# Fitting a nanobody to a helix and loop on SAS1032

This site on the UPF0223 protein SAS1032 from Staphylococcus aureus posed a mixed chemical problem. Hydrophobic side chains sat among polar and charged ones on a helical surface, next to an N-terminal loop. A binder had to cover the greasy parts without leaving buried polar groups short of partners.

Target sequence: MEYEYPIDLDWSNEEMISVINFFNHVEKYYESGVTAGDFMGAYKRFKEIVPAKAEEKQIFNTFEKSSGYNSYKAVQDVKTHSEEQRVTAKK

Starting nanobody (VHH): QLQLVESGGGLVQAGGSMRLSCAASGSISDNIMGWHRQAPGKQRELVAAIASGATVYDDSVKGRFTISRDNTKNTVYLQMNSLKVEDTAVYYCARYVFRGGDPDTYWGQGTQVTVSS

A model of the two together, with the target as the first chain:
């Protein structure tokens, strides 16, 4: 089943792709694993685009409703690892 | 160097359908891929993008265009239905490569789509 990424029409094309890249890393975290450094790099860029916590929470909730993936939990788990480690969602 | 080659463009009547293809010279399975278009005198703008799990579409094409990929053929497609004169543009395939937070974007040569009334 295909779902859509949450987007904001005020974002530039490049910002939209960077936000999609972050959510692609959340997907990989749940599906196959990610390198912590790559994930946190994508998240850092996402936070530059979406600095407000309230907006971040809304976008994360929207993505979870469509995908089933919890972006907040992914970020919190990956933060505890060194940048070279691979991290996969715990079952 | 990985190359992107678009094909499938041409002239089509309004209301018609067309499928664009973008063949890559190497693996694209790890990349977010996209289609952009540029009408005469306008900026190149995102039409659709696809990652591993999902897609995004510009509002003007949602419900009419479908982006898809076949990683075994290193190919990305854009199925365009219910075409309008306003869809007339050069369509470019894009590969986004992240070495930090923003992409380096690699473009194909473009394929002309002309929608006649």
């Amino acid at each position: 089943m295909e779902y859509e990424y949450p987007i904001d029409l005020d974002w530039s094309n490049e910002e939209m792709i960077s936000v999609i890249n972050f959510f692609n890393h959340v997907e990989k975290y749940y599906e196959s694993g990610v390198t912590a450094g790559d994930f946190m790099g994508a998240y850092k860029r996402f936070k530059e685009i979406v600095p407000a916590k309230a907006e971040e929470k809304q976008i994360f909730n929207t993505f979870e409703k469509s995908s089933g993936y919890n972006s907040y939990k992914a970020v919190q788990d990956v933060k505890t690892h060194s940048e070279e480690q691979r991290v996969t969602a715990k079952k | 160097q990985l190359q992107l080659v678009e094909s499938g463009g041409g002239l089509v009547q309004a209301g018609g359908s067309m499928r664009l293809s973008c063949a890559a010279s190497g693996s694209i399975s790890d990349n977010i891929m996209g289609w952009h278009r540029q009408a005469p005198g306008k900026q190149r703008e995102l039409v659709a993008a696809i990652a591993s799990g999902a897609t995004v579409y510009d509002d003007s094409v949602k419900g009419r265009f479908t982006i898809s990929r076949d990683n075994t053929k290193n190919t990305v497609y854009l199925q365009m239905n219910s075409l309008k004169v306003e869809d007339t543009a050069v369509y470019y395939c894009a590969r986004y490569v992240f070495r930090g937070g923003d992409p380096d974007t690699y473009w194909g040569q473009g394929t002309q789509v002309t929608v006649s009334s």

All structures and outcomes here came from computational prediction, not from an assay. Each trial modified the baseline, meaning the best design so far. Substitutions always refer to the binder, and numbering runs sequentially along each chain rather than following an antibody scheme.

## Trial 1: G101L

G101 in CDR3 hydrogen-bonded through its backbone to target S18. With G101L in place, predicted binding was weaker than the baseline's, and glycine stayed. Leucine only grazed target S18, R45 and E48, and the hydrogen bond disappeared. The loop probably accommodated a bulky side chain poorly here.

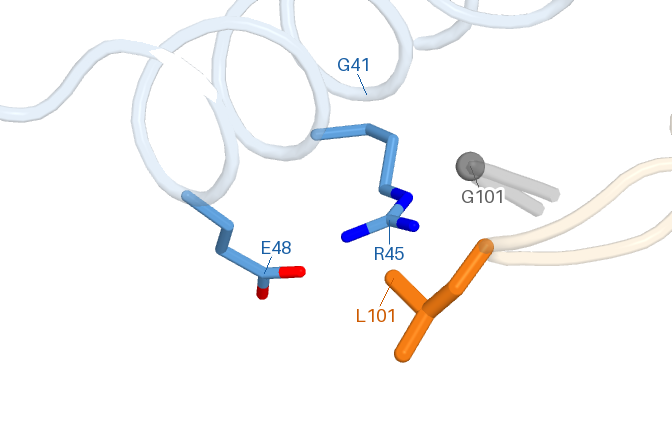
G101L near target G41, R45 and E48, with the old side chain gray, the new one orange and target residues blue. Only one of the repeated predictions is pictured each time, with dashes for its possible hydrogen bonds; a bond that most other predictions lack is treated as absent in the text.

## Trial 2: P103A

P103 in CDR3 rested against target E14 and I17. The binder with P103A was predicted to be comparable to the baseline and was not carried forward. Alanine made no consistent contact, but binder H36 and R44 picked up target N13, which may have offset the loss.

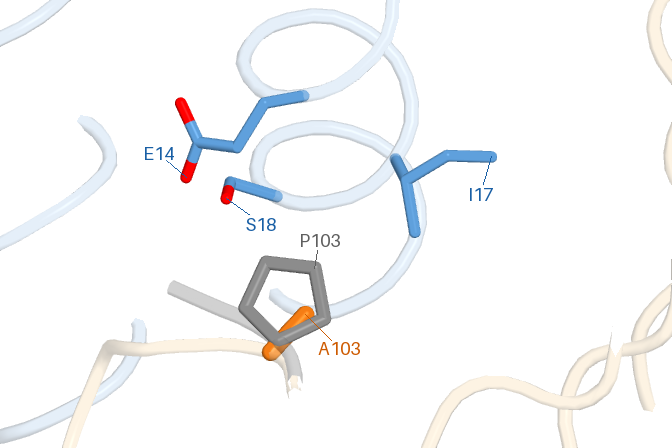
P103A with target E14, I17 and S18.

## Trial 3: A49L

A49 in CDR2 lightly brushed target I17 and I20. Predicted affinity for A49L showed no real departure from the baseline, so alanine remained. Leucine packed against target I17, while CDR2 gained some hydrogen bonds and lost others, apparently an even trade.

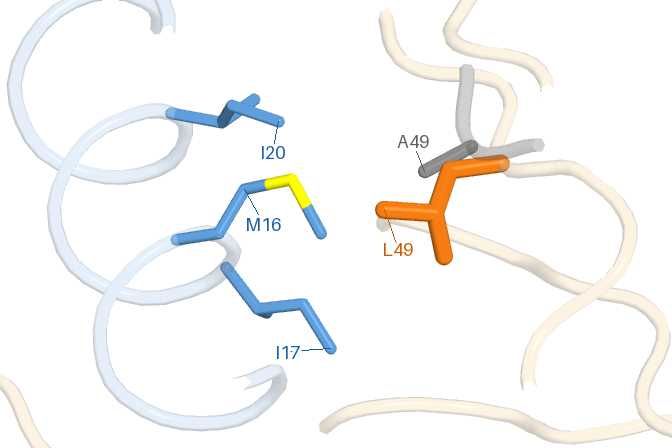
A49L with target M16, I17 and I20.

## Trial 4: I32A and P103L

I32 in CDR1 lay against target I20 and N21, and binder P103 against target E14 and I17. When the variant with I32A and P103L was assessed, its modelled binding was far weaker than the baseline's, and both were dropped. No reliable bound arrangement emerged, so there were no contacts to interpret, and this trial alone could not apportion the blame.

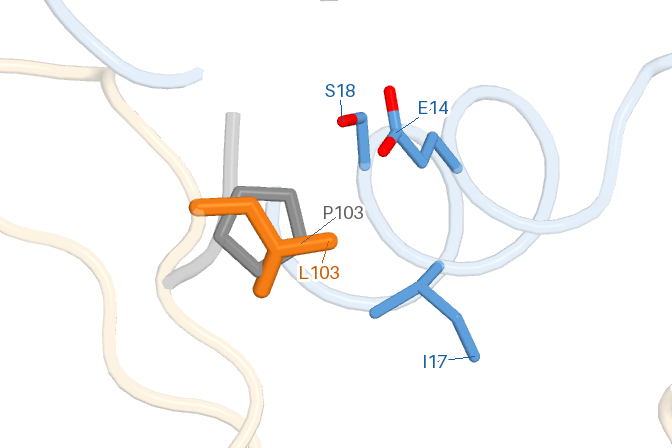
P103L with target E14, I17 and S18.

## Trial 5: A54G

A54 in CDR2 touched target Y3, E4 and Y5, and its backbone hydrogen-bonded to that last tyrosine. The computed result for A54G was tighter binding, making it the new baseline.

Glycine gave up the packing but kept the hydrogen bond. Neighboring G53 gained backbone bonds to target Y3 and Y5, and binder S52 switched from target N24 to E27. Removing the methyl group plausibly let the CDR2 backbone settle more comfortably against the target's loop.

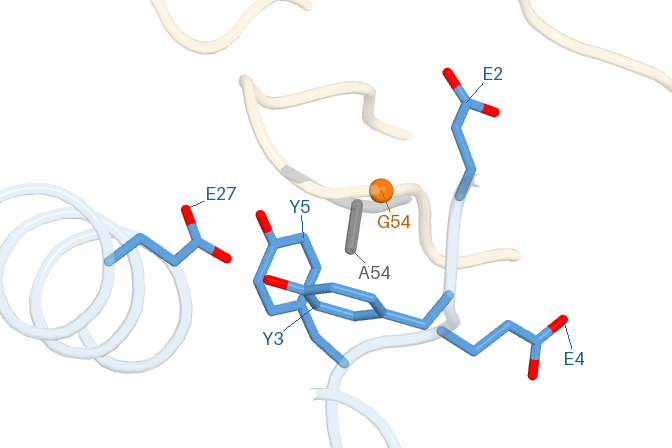
A54G with target E2, Y3, E4, Y5 and E27.

## Trial 6: I32A

In the new baseline, binder I32 covered target I17, I20 and N21. For I32A, predicted binding was much lower, so isoleucine stayed. Alanine had no stable contact and was probably too short to reach this largely hydrophobic patch. The same loss could have been enough to explain trial 4, although P103L was never tested alone.

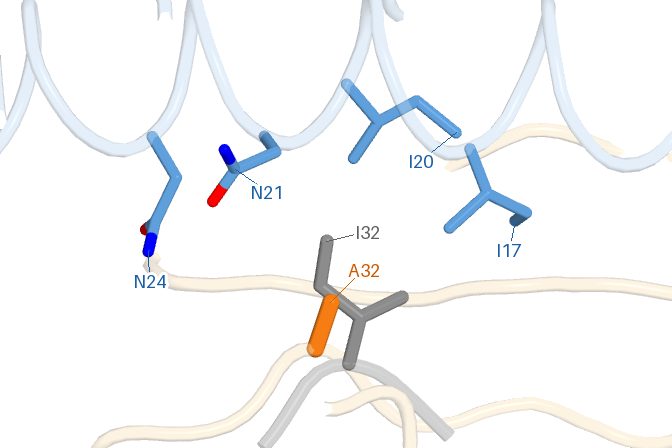
I32A with target I17, I20, N21 and N24.

## Trial 7: F98N

The ring of F98 in CDR3 lay across target I17, S18 and N21. With F98N in place, binding was predicted to be far weaker than the baseline's, and the substitution was discarded.

Asparagine instead hydrogen-bonded to target N24 and touched target H25, while binder G53 and G54 lost their bonds to target Y5. Such widespread changes suggested that the binder had shifted along the helix without the ring to anchor it.

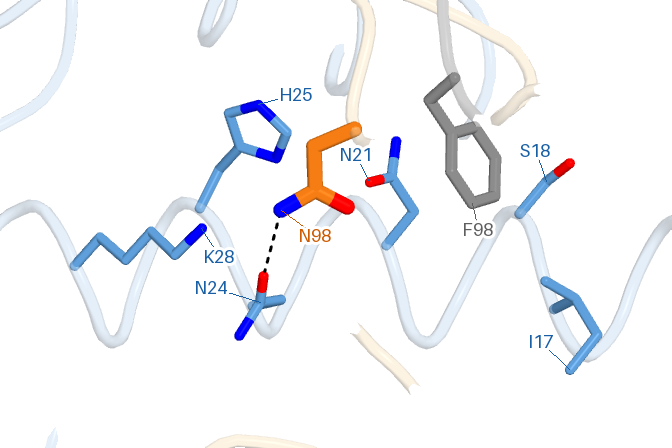
F98N with target I17, S18, N21, N24, H25 and K28.

## Trial 8: F98T

F98T put a small, branched side chain in place of the same ring over target I17, S18 and N21. This binder was a far weaker predicted hit than the baseline and was set aside. Threonine touched target N21 and H25, and the same CDR2 bonds vanished. Its single methyl group seemed unable to replace the ring's coverage of target I17.

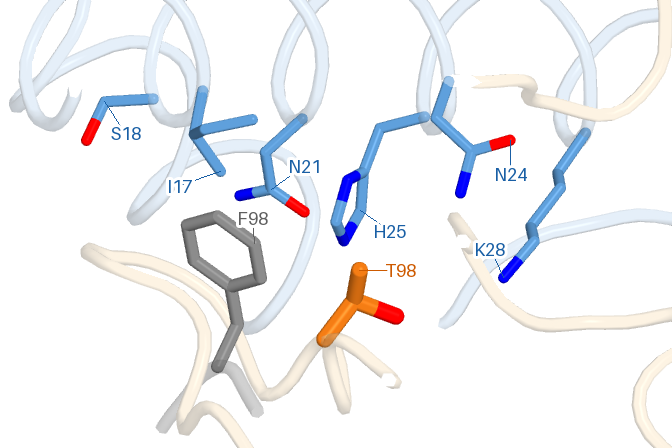
F98T with target I17, S18, N21, N24, H25 and K28.

## Trial 9: Y96K

Y96 in CDR3 also leaned on target I17. Predicted affinity for Y96K declined steeply from the baseline, so tyrosine was retained. The binder could not be placed with confidence, leaving no contacts to explain the result. Putting a charge beside a hydrophobic patch, where an aromatic ring had been, was a plausible cause.

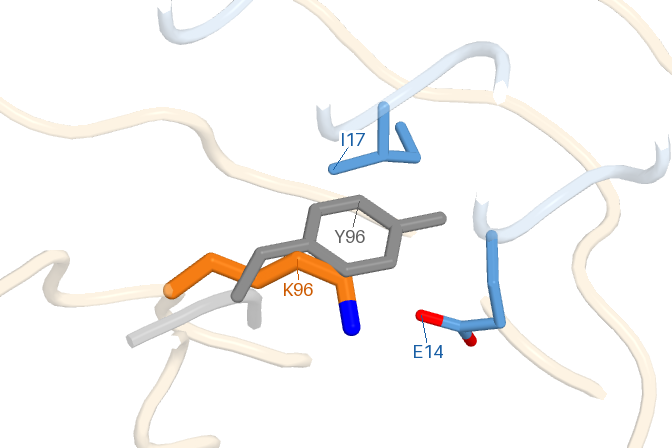
Y96K with target E14 and I17.

## Trial 10: F98S

F98S replaced the phenylalanine spanning target I17, S18 and N21 with a small polar residue. This variant's modelled binding was weaker than that of the baseline, which stood.

Serine hydrogen-bonded to target N21 but, like asparagine and threonine, lost contact with target I17, the likely shared cost. The bond from binder G54 to target Y5 survived this time, perhaps softening the decline.

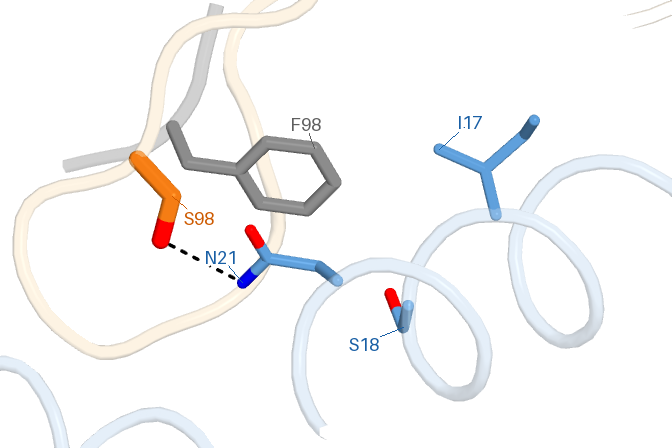
F98S with target I17, S18 and N21.

## Trial 11: V56A

V56 in CDR2 contacted target I7 and I20. Computation gave tighter binding for V56A, which joined A54G in the baseline. Alanine kept only the contact with target I7, and binder framework residue L46 traded packing on target N13 for M16. A smaller side chain may have let the binder seat better, though the contacts did not establish why.

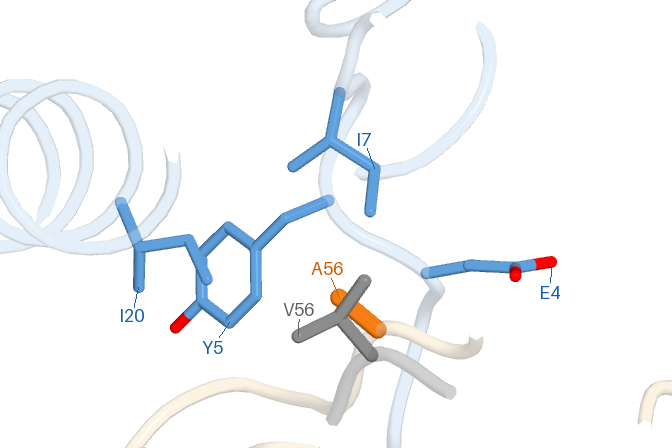
V56A with target E4, Y5, I7 and I20.

## Trial 12: N31D

N31 in CDR1 had no persistent contact with the target. For N31D, expected binding held roughly steady, and the baseline was unchanged. Aspartate found no partner either, which probably explained why the added charge mattered little despite some reshuffled contacts elsewhere.

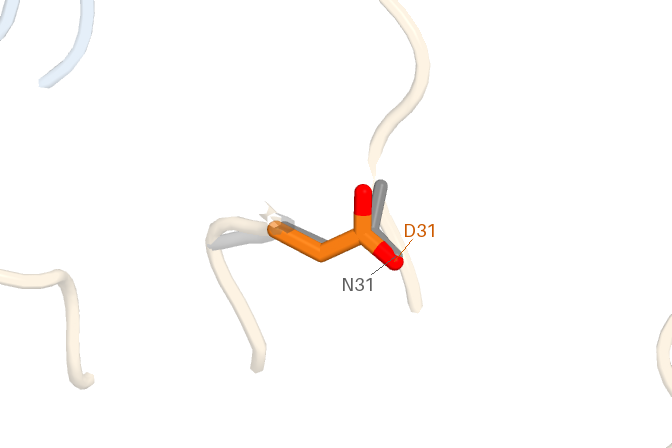
N31D, with no target residue close enough to be drawn.

## Trial 13: G101P and P103A

In CDR3, G101 made its backbone bond to target S18, while P103 touched target E14 and I17. With G101P and P103A in place, predicted binding was weaker than the baseline's, and neither was kept.

The new proline met target R45, the alanine had no regular partner, and binder D102 lost its salt bridge to that arginine. Since P103A alone had been neutral on an earlier baseline, suspicion fell on G101P. Like leucine, proline may have disturbed a loop shape that glycine allowed.

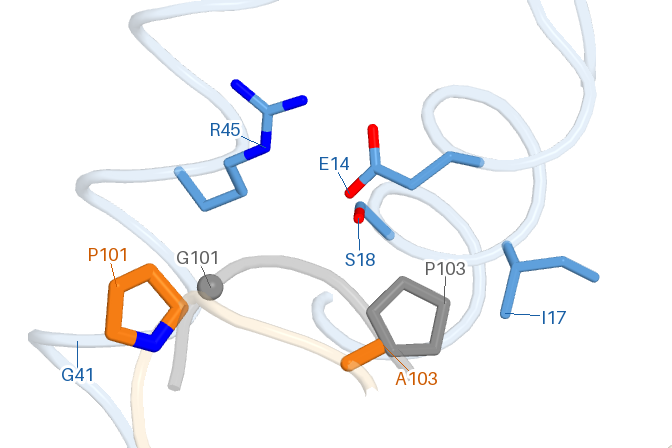
G101P and P103A with target E14, I17, S18, G41 and R45.

## Trial 14: N31D and S52G

Binder N31 lacked a steady partner, whereas S52 in CDR2 hydrogen-bonded to target E27. The binder with N31D and S52G was a slightly stronger predicted hit and became the baseline.

D31 still made no lasting contact. The G52 backbone bonded to target Y5, while binder G53 exchanged its bond to that tyrosine for one to target E27. Because N31D alone had been neutral on the same baseline, the small gain probably came from S52G, perhaps through extra backbone freedom.

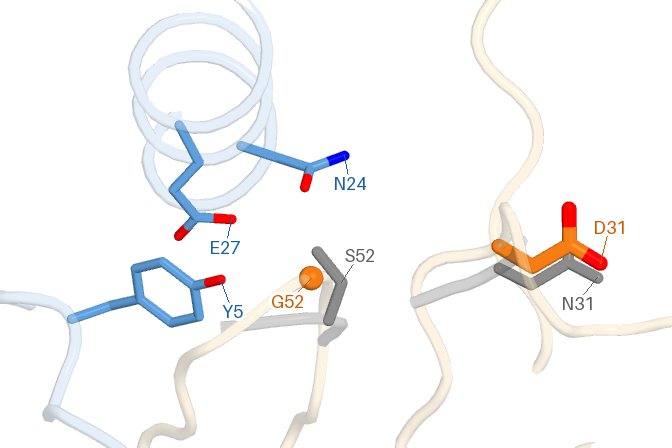
S52G and N31D with target Y5, N24 and E27.

## What the predictions favored

The best design carried N31D, S52G, A54G and V56A. It had a confidently modelled interface and was predicted to bind far better than the starting nanobody.

Final sequence: QLQLVESGGGLVQAGGSMRLSCAASGSISDDIMGWHRQAPGKQRELVAAIAGGGTAYDDSVKGRFTISRDNTKNTVYLQMNSLKVEDTAVYYCARYVFRGGDPDTYWGQGTQVTVSS

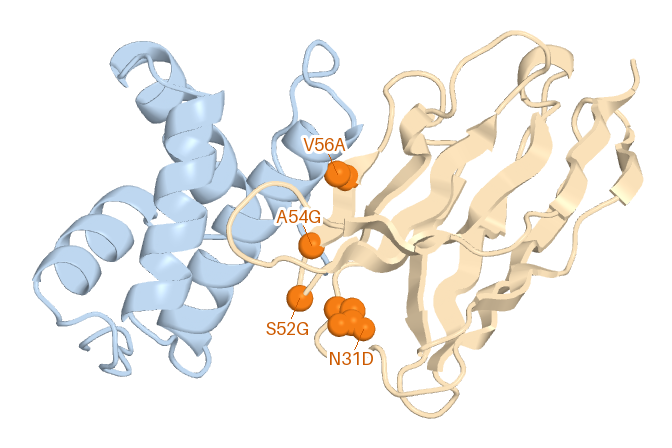
The whole final complex, with the target pale blue, the binder pale orange and side chains that differ from the start shown as orange spheres.

Against the helix around target I17, I20 and N21, the predictions favored large hydrophobic or aromatic binder side chains: I32, Y96 and F98. Beside them, they favored keeping glycine at binder position 101, next to the D102 that paired with target R45.

Against the target's N-terminal loop, they favored small residues: glycine at binder position 54, probably also at 52, and alanine at 56. Here the binder backbone from G52 to T55 supplied hydrogen bonds to target Y3 and Y5.

The changes to avoid were trimming binder I32 to alanine, putting lysine at 96, making 98 small and polar, and placing leucine or probably proline at 101. On their own, N31D, A49L and P103A were tolerated but offered no predicted gain.